Two Helices Against a Mixed-Charge Surface: A Guided Walk Through Binder Design

How does a small protein hold a surface that offers acids, bases, greasy patches and bare backbone all within a few steps of each other? A charge that pleases one neighbor may repel the next, and an oily side chain needs an oily partner. That is the problem posed here by the target, a DUF3800 domain-containing protein from Aeromicrobium. The binder is a 94-residue minibinder. Its structures and binding effects are plausible, but all are computed, and none has been measured.

Target sequence: MTGELHAWIDESIHAQGPTPGFYLLAAAISDPTSAESIRESLRRLVPRPRRRLHWNSEDHRTRYEIVDVIASTSLTHVIVLAEVEARRQERARRKCLQRLLFELDQRGVTRAWIESRQAAQDRRDQEMVASLHGSGAISPGFTVTFAKPLDDPMLWIPDAVAGMTLAALRDDNHAWLDQLNGAYELIRL

Starting binder sequence: DRDENRRIAEKIRRLLKKLQKILKRKAKSLRDLFRRNRRANRRNGGDDSEAAARARERVRAERAAAQREYFRLQRIARILRKLLREYEDASRSQ

A model of the two together, with the target as the first chain:
């Protein structure tokens, strides 16, 4: 009806040894009319006694099932990453999130949910969003709020996509991302 | 009957193959569109004239429309997959 698109955002940080780490944000973009069907499909995959899917905690069979749901539904993804030194993670987040929100706005996303962190961190994100509105970097109608993975299974999708991306970057294992059939864009800052 | 349901399923399968090829090409075109227009937006981004503001809004509207069209095609593909499953099931259970 409205033609709105919605997005769900999660972060992933990978730092190891002497090599530079990666900071990344993944967003899953969906037509809002599809979201509840996607939530139902994801809920059916949750292994008991757990209450959510979390890519790093899942075995290979469950990962395949997660990817199959993601690849067979109306989703596209944007992934923004930056190399990061450990002490500069919040600066990397600000750069990645600013770029990601711009990209979502350009695609017609009108509402985005970021995985909620601690209150002070969420307040910093809110201040950055207000600054982007004030400068006109994102449209006035583009709203950003917070949600928790236990309350919204749509947040499990960017968690999984981040895991797929790290497998490609870290392990040169592109098998997961390839199943998305090009319905994603990876942006390196 | 079984034979008619099977024939319909085969037609849907062929349409899905064609649509999947279109979706692959559109995904690439969409990524190219966003990449080119990011460069154009950077050139205009510091200018606050009304002409520059209208140019930025036109680019945003074009990108948003392309993204919505891509989702429309994905939704059609999802509907066809559901129909295919129903006709395949009917061709076996009859």
């Amino acid at each position: 009806m409205t033609g709105e698109l919605h997005a769900w955002i999660d972060e992933s940080i990978h730092a190891q040894g002497p090599t530079p780490g990666f900071y990344l944000l993944a967003a899953a973009i969906s037509d809002p009319t599809s979201a509840e069907s996607i939530r139902e499909s994801l809920r059916r995959l949750v292994p008991r006694p757990r209450r959510r899917l979390h890519w790093n905690s899942e075995d290979h069979r469950t990962r395949y099932e997660i990817v199959d749901v993601i690849a067979s539904t109306s989703l596209t993804h944007v992934i923004v990453l930056a190399e990061v030194e450990a002490r500069r993670q919040e600066r990397a987040r600000r750069k990645c999130l600013q770029r990601l929100l711009f990209e979502l706005d350009q695609r017609g996303v009108t509402r985005a949910w970021i995985e909620s962190r601690q209150a002070a961190q969420d307040r910093r994100d809110q201040e950055m969003v207000a600054s982007l509105h004030g400068s006109g970097a994102i449209s006035p109608g583009f709203t950003v709020t917070f949600a928790k993975p236990l309350d919204d299974p749509m947040l499990w999708i960017p968690d999984a996509v981040a895991g797929m991306t790290l497998a490609a970057l870290r392990d040169d294992n592109h098998a997961w991302l390839d199943q998305l059939n090009g319905a994603y864009e990876l942006i390196r800052l | 009957d079984r034979d008619e349901n099977r024939r319909i399923a085969e037609k849907i399968r062929r349409l899905l193959k064609k649509l999947q090829k279109i979706l692959k090409r559109k995904a690439k075109s969409l990524r190219d569109l966003f990449r080119r227009n990011r460069r154009a937006n950077r050139r205009n981004g510091g200018d606050d004239s009304e002409a520059a503001a209208r140019a930025r809004e036109r680019v945003r509207a074009e990108r948003a429309a392309a993204q919505r069209e891509y989702f429309r095609l994905q939704r059609i593909a999802r509907i066809l997959r559901k129909l295919l499953r129903e006709y395949e099931d009917a061709s076996r259970s009859q």

On the target, Glu103, Asp105 and Glu185 carry negative charge, while Arg99 and Arg107 carry positive charge close by. Leu5 and Ile29 offer a greasier strand surface, and the loop around Gly182 exposes backbone. The starting binder meets all this with two helices. In helix 1, Arg31 reaches Gly182 and Glu185, Phe34 lies against Arg107, and Arg38 pairs with Glu103 and Glu185. In helix 2, Arg60 pairs with Asp105, and Phe71 covers Leu5, Ile29 and their neighbors.

1. What happens when the starting design takes two substitutions in helix 2, phenylalanine in place of Arg68 and methionine in place of Phe71? Predicted affinity rises sharply, and this mutant becomes the best design so far. Arg68 had rested on the target's Gly3; Phe68 only grazes Met1 and Gly3. Met71 keeps most of the old contact with Leu5, Ile29, Ser30, Leu75 and Thr76, giving up Ser74. These modest contact changes don't explain so large a gain, and the pair was not separated.

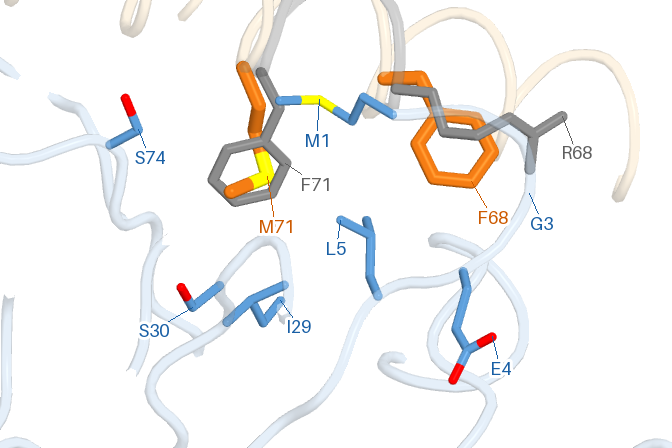
Close-up of phenylalanine in place of Arg68 and methionine in place of Phe71, with old side chains gray, new ones orange, and target residues including Gly3, Leu5 and Ile29 blue. In every panel, a dashed line is a polar contact in that particular model; the text follows the consensus of the predictions, so the two can differ.

2. Suppose the best design so far now receives asparagine in place of Arg60 and leucine in place of Phe68, both in helix 2. Does it hold on as well? This mutant is predicted to bind worse, so it is set aside. Arg60 had formed a salt bridge with the target's Asp105 and a hydrogen bond to Ser139; Asn60 merely brushes Gly3, Gly108 and Thr110. Leu68 does gain contact with Leu5 and Asp31, but the whole pose shifts. Losing a positive charge beside Asp105 may contribute, though the two substitutions can't be told apart.

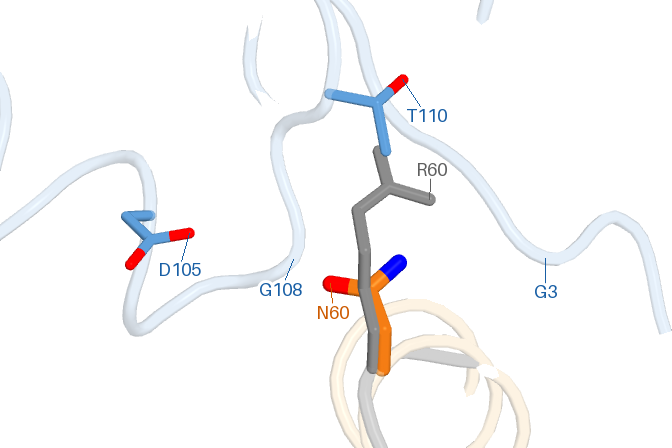
Close-up of asparagine in place of Arg60, with the old binder laid onto the new pose, near the target's Asp105, Gly108 and Thr110.

3. Next door in helix 2, can the best design so far accept leucine in place of Arg63 together with glutamine in place of Ala64? Computed binding drops steeply, and the mutant is not kept. Arg63 had hydrogen-bonded to the target's Gln106 and lain against it, while the backbone at Ala64 also bonded to the backbone of Gln106. The mutant's modelled pose is too uncertain to read new contacts from. Leucine cannot replace a polar side chain's hydrogen bond, which may matter here, but the blame can't be divided between the two.

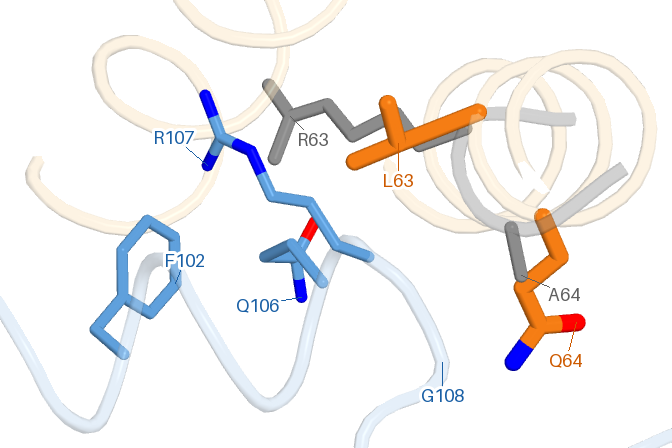
Close-up of leucine in place of Arg63 and glutamine in place of Ala64, laid onto the earlier design's pose, near the target's Gln106, Arg107 and Gly108.

4. Would threonine in place of Asn41, in helix 1, and methionine in place of Phe68, in helix 2, change the best design so far? Predicted binding is essentially unchanged, and the earlier design stays in front. Asn41 had touched the target's Phe102 and hydrogen-bonded to Gln106, and Thr41 keeps neither contact. Met68, meanwhile, settles against Gly3 and Leu5. A loss on one helix may be offset by a gain on the other, but the combined result cannot prove it.

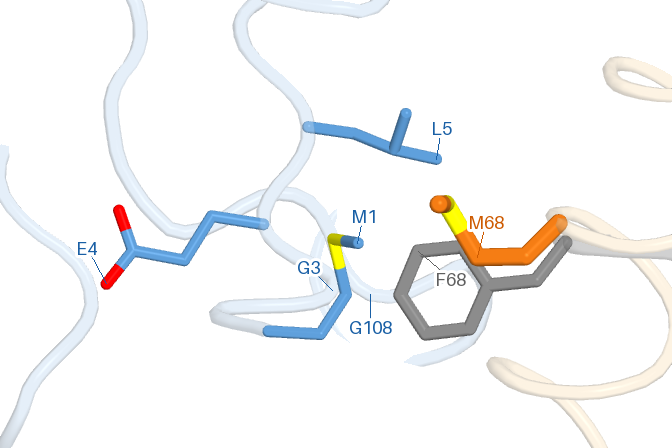
Close-up of methionine in place of Phe68, near the target's Gly3, Glu4 and Leu5.

5. Glutamate differs from glutamine by little more than its negative charge. What does the best design so far make of glutamate in place of Gln67, in helix 2? Predicted affinity falls sharply, so the substitution is dropped. Gln67 had hydrogen-bonded to the target's Thr76 and leaned on Arg107. An acid near Arg107 might sound attractive, yet the model finds no dependable pose for it. Perhaps the charge is poorly suited to a spot that also borders Leu5.

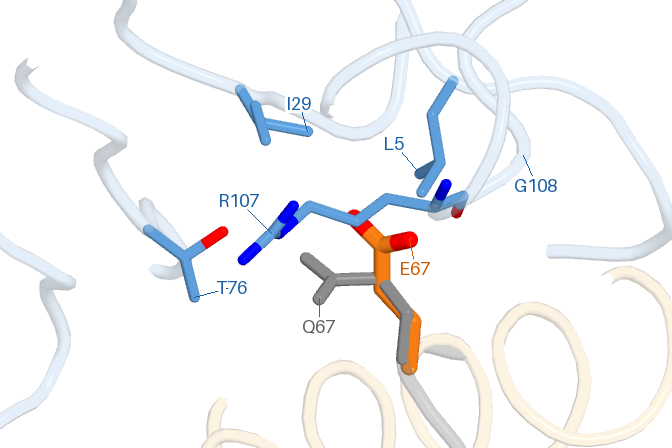
Close-up of glutamate in place of Gln67, laid onto the earlier design's pose, near the target's Leu5, Thr76 and Arg107.

6. Can a shorter, uncharged side chain do the work of a long, positive one? The best design so far is given asparagine in place of Arg31, in helix 1. Computed binding stays about level, and the original is retained. Arg31 had hydrogen-bonded to the backbone of the target's Gly182 and Tyr184 and rested on Glu185. Asn31 keeps the bond to Tyr184 and the contact with Glu185, which may be why so little changes.

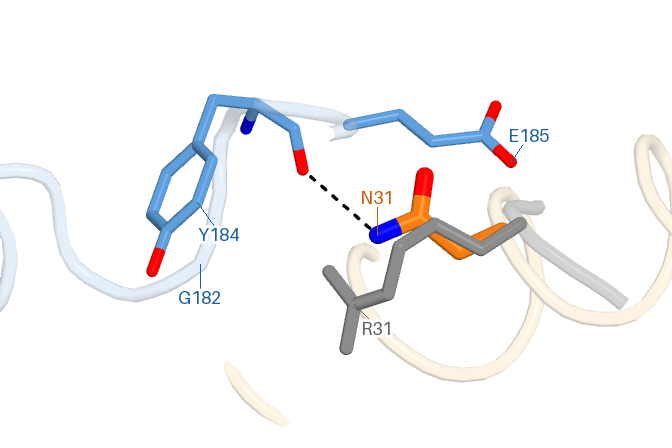
Close-up of asparagine in place of Arg31, near the target's Gly182, Tyr184 and Glu185.

7. How much does one aromatic ring matter? In the best design so far, alanine in place of Phe34, in helix 1, removes it. The mutant is predicted to bind worse and goes no further. Phe34 had lain against the target's Arg107, whereas Ala34 just skims Glu103. The likely cost is the lost bulk, and a new hydrogen bond from the binder's Asn37 to Gln106 does not make up for it.

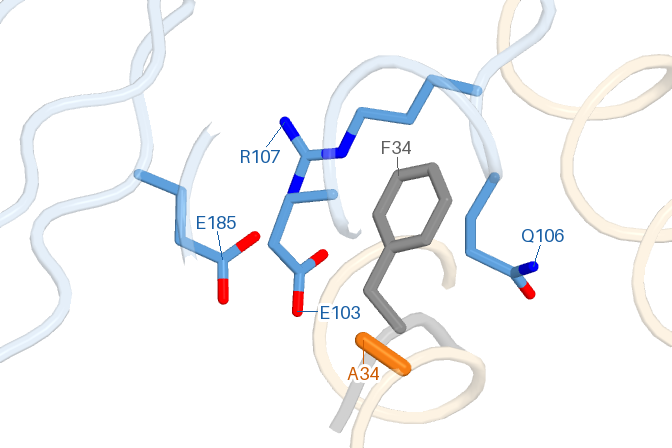
Close-up of alanine in place of Phe34, near the target's Glu103, Gln106 and Arg107.

8. Back at position 31, what if the best design so far carries tryptophan in place of Arg31? This substitution is predicted to destabilize the complex strongly, and it is rejected. Arg31 had bonded to the backbone of the target's Gly182 and Tyr184 and rested on Glu185; with Trp31, no trustworthy pose emerges. Since the smaller, polar asparagine was tolerated here, the large ring may simply be a poor fit for this polar edge.

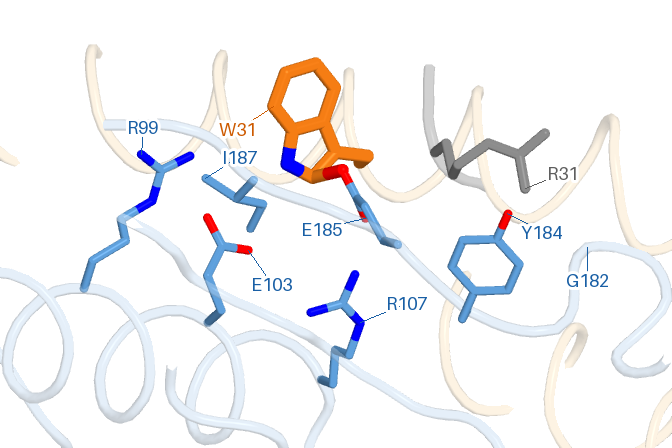
Close-up of tryptophan in place of Arg31, near the target's Gly182, Tyr184 and Glu185.

9. If Phe34 sits beside a positively charged arginine, might a negative charge serve instead? Here the best design so far takes aspartate in place of Phe34. Predicted affinity falls heavily, and the mutant is discarded. Phe34's contact with the target's Arg107 is no longer supported by a reliable pose. Aspartate is small and charged where phenylalanine was broad and greasy, so opposite charge alone probably cannot replace the ring's bulk.

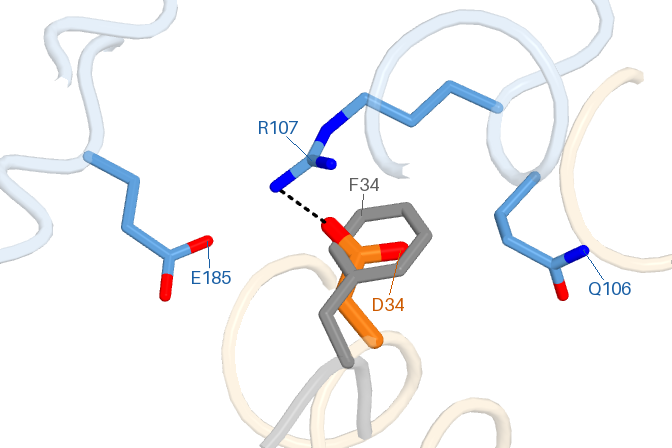
Close-up of aspartate in place of Phe34, near the target's Gln106, Arg107 and Glu185.

10. Would a long, positive side chain help at position 64 in helix 2? The best design so far receives lysine in place of Ala64. Predicted binding is improved, and this mutant becomes the best design so far. Ala64 had contributed a backbone-to-backbone hydrogen bond with the target's Gln106. That bond is no longer seen, but Lys64 lies against Gly108, and Phe34 now also touches Gln106. Lysine's longer chain plausibly adds surface that alanine lacks.

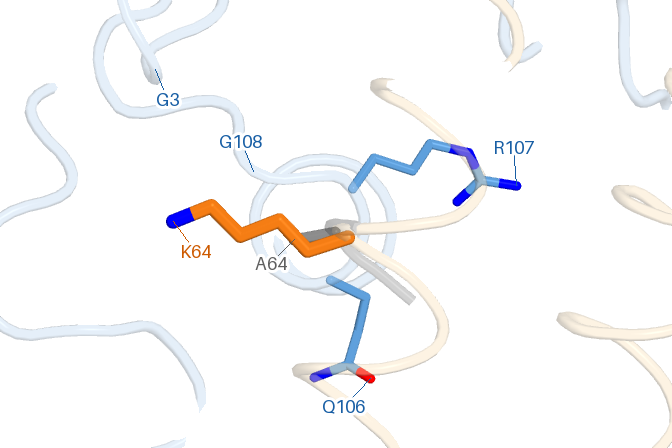
Close-up of lysine in place of Ala64, near the target's Gln106, Arg107 and Gly108.

11. Position 63 comes up again, this time alone: asparagine in place of Arg63, built on the lysine-bearing design. Does it help? Computed binding goes up, and the mutant takes over as the best design so far. Arg63 had both hydrogen-bonded to the target's Gln106 and rested on it; Asn63 keeps the hydrogen bond. A compact polar side chain seems to be enough here, and the binder's Asn41 now bonds to Gln106 as well.

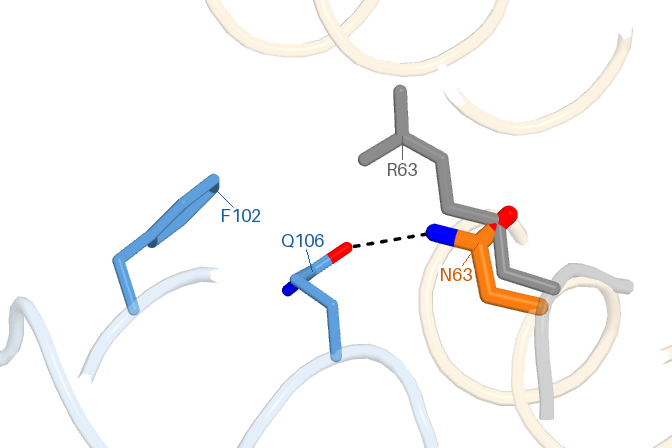
Close-up of asparagine in place of Arg63, near the target's Phe102 and Gln106.

12. What if each helix of the best design so far changes at once, with tyrosine in place of Asn41 and isoleucine in place of Gln67? The pair is predicted to stabilize the complex, and it is carried forward as the best design so far. Asn41 had only a hydrogen bond to the target's Gln106, while Tyr41 lies against Phe102, Asp105 and Gln106 and hydrogen-bonds to Asp105. Ile67 gives up Gln67's bond to Thr76 but stays against Leu5 and Arg107. Tyrosine's ring and hydroxyl may suit this mixed patch, though neither substitution was tested alone.

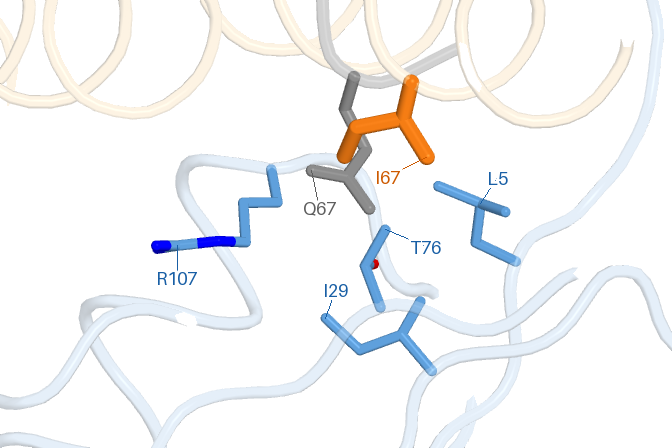
Close-up of isoleucine in place of Gln67, near the target's Leu5, Thr76 and Arg107.

13. Do residues away from the contact surface matter? The best design so far is given glycine in place of the binder's Glu4, in helix 1, and glutamine in place of Ala65, in helix 2. Predicted affinity holds steady, and neither substitution is adopted. Neither position has a lasting contact with the target before or after, which fits the flat result.

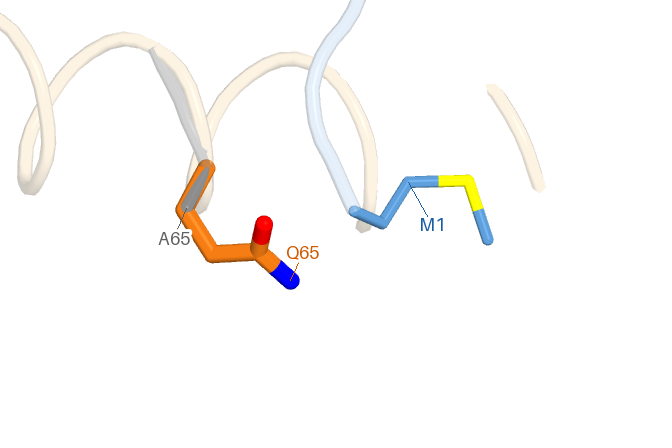
Close-up of glutamine in place of Ala65, near the target's Met1.

14. Now the best design so far takes lysine in place of Leu15, in helix 1, and tyrosine in place of Arg81, in helix 2. Better, worse or neither? The predicted effect is negligible, so the design stands as it was. Position 15 has no lasting target contact with either side chain. Arg81 had rested on the target's Ser72, while Tyr81 turns to Asp68, touching it and forming a hydrogen bond. One contact seems to be traded for another.

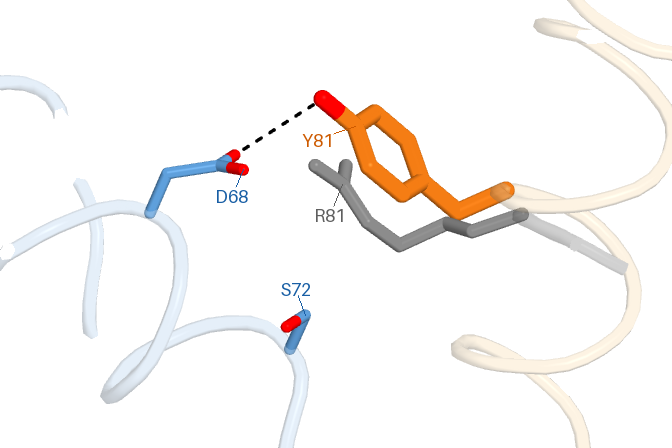
Close-up of tyrosine in place of Arg81, near the target's Asp68 and Ser72.

15. On its own, does glutamine in place of Ala65 do anything for the best design so far? Predicted binding is again unchanged, and alanine stays. Ala65 had no lasting contact with the target, and Gln65 barely reaches Met1, so there is little to gain or lose.

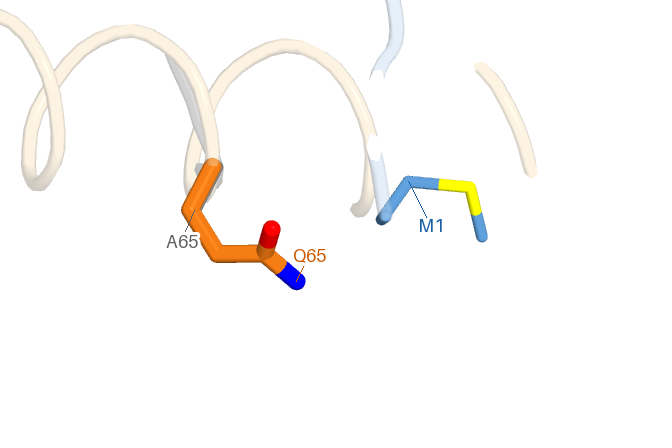
Close-up of glutamine in place of Ala65 as a single substitution, near the target's Met1.

16. And tyrosine in place of Arg81, without the change at position 15? Computed binding neither rises nor falls noticeably, and arginine is kept. As before, contact with the target's Ser72 gives way to contact and a hydrogen bond with Asp68. The new bond looks appealing, but it brings no predicted advantage.

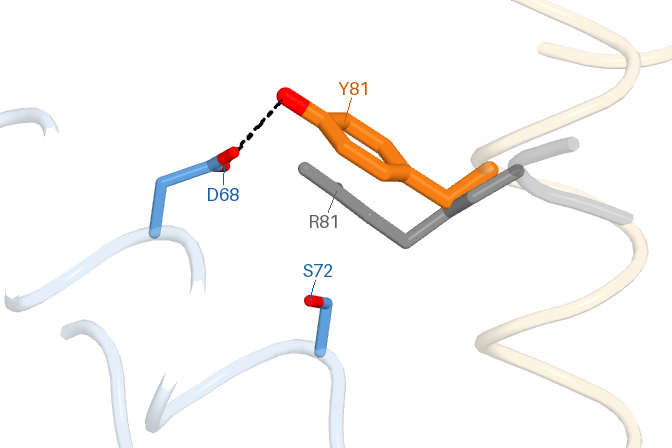
Close-up of tyrosine in place of Arg81 as a single substitution, near the target's Asp68 and Ser72.

The overall best is therefore the mutant from the twelfth question, which carries Tyr41, Asn63, Lys64, Ile67, Phe68 and Met71. It is predicted to bind far better than the starting design.

Final binder sequence: DRDENRRIAEKIRRLLKKLQKILKRKAKSLRDLFRRNRRAYRRNGGDDSEAAARARERVRAENKAAIFEYMRLQRIARILRKLLREYEDASRSQ

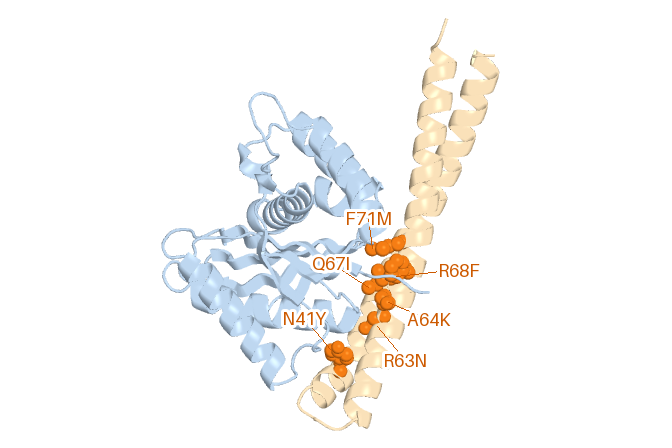
The whole final complex, with the target pale blue, the binder pale orange, and side chains that differ from the start shown as orange spheres.

What, then, does this target want from a binder? Along helix 1, the predictions favor a broad aromatic at position 34, beside the target's Arg107; alanine weakens the complex, and aspartate does so severely. Position 31, near Gly182 and Glu185, accepts arginine or asparagine but not bulky tryptophan. Tyrosine at 41 looks promising against Phe102 and Asp105, though its gain is shared with Ile67.

Along helix 2, position 63 favors a compact polar side chain that can bond to Gln106, and lysine suits position 64. Position 67, between Leu5 and Arg107, tolerates glutamine or isoleucine but not negative glutamate. Phenylalanine at 68 and methionine at 71 bring a large predicted gain together, with their separate shares unknown. Keeping arginine at 60, near Asp105, is prudent rather than proven.

The broader lesson is to avoid choosing a residue by charge alone: acids placed near Arg107 fare badly at both 34 and 67. Nor does every new hydrogen bond pay, as Tyr81 shows. Effort is better spent at the center of the interface than at positions such as 65, where the predictions hardly move.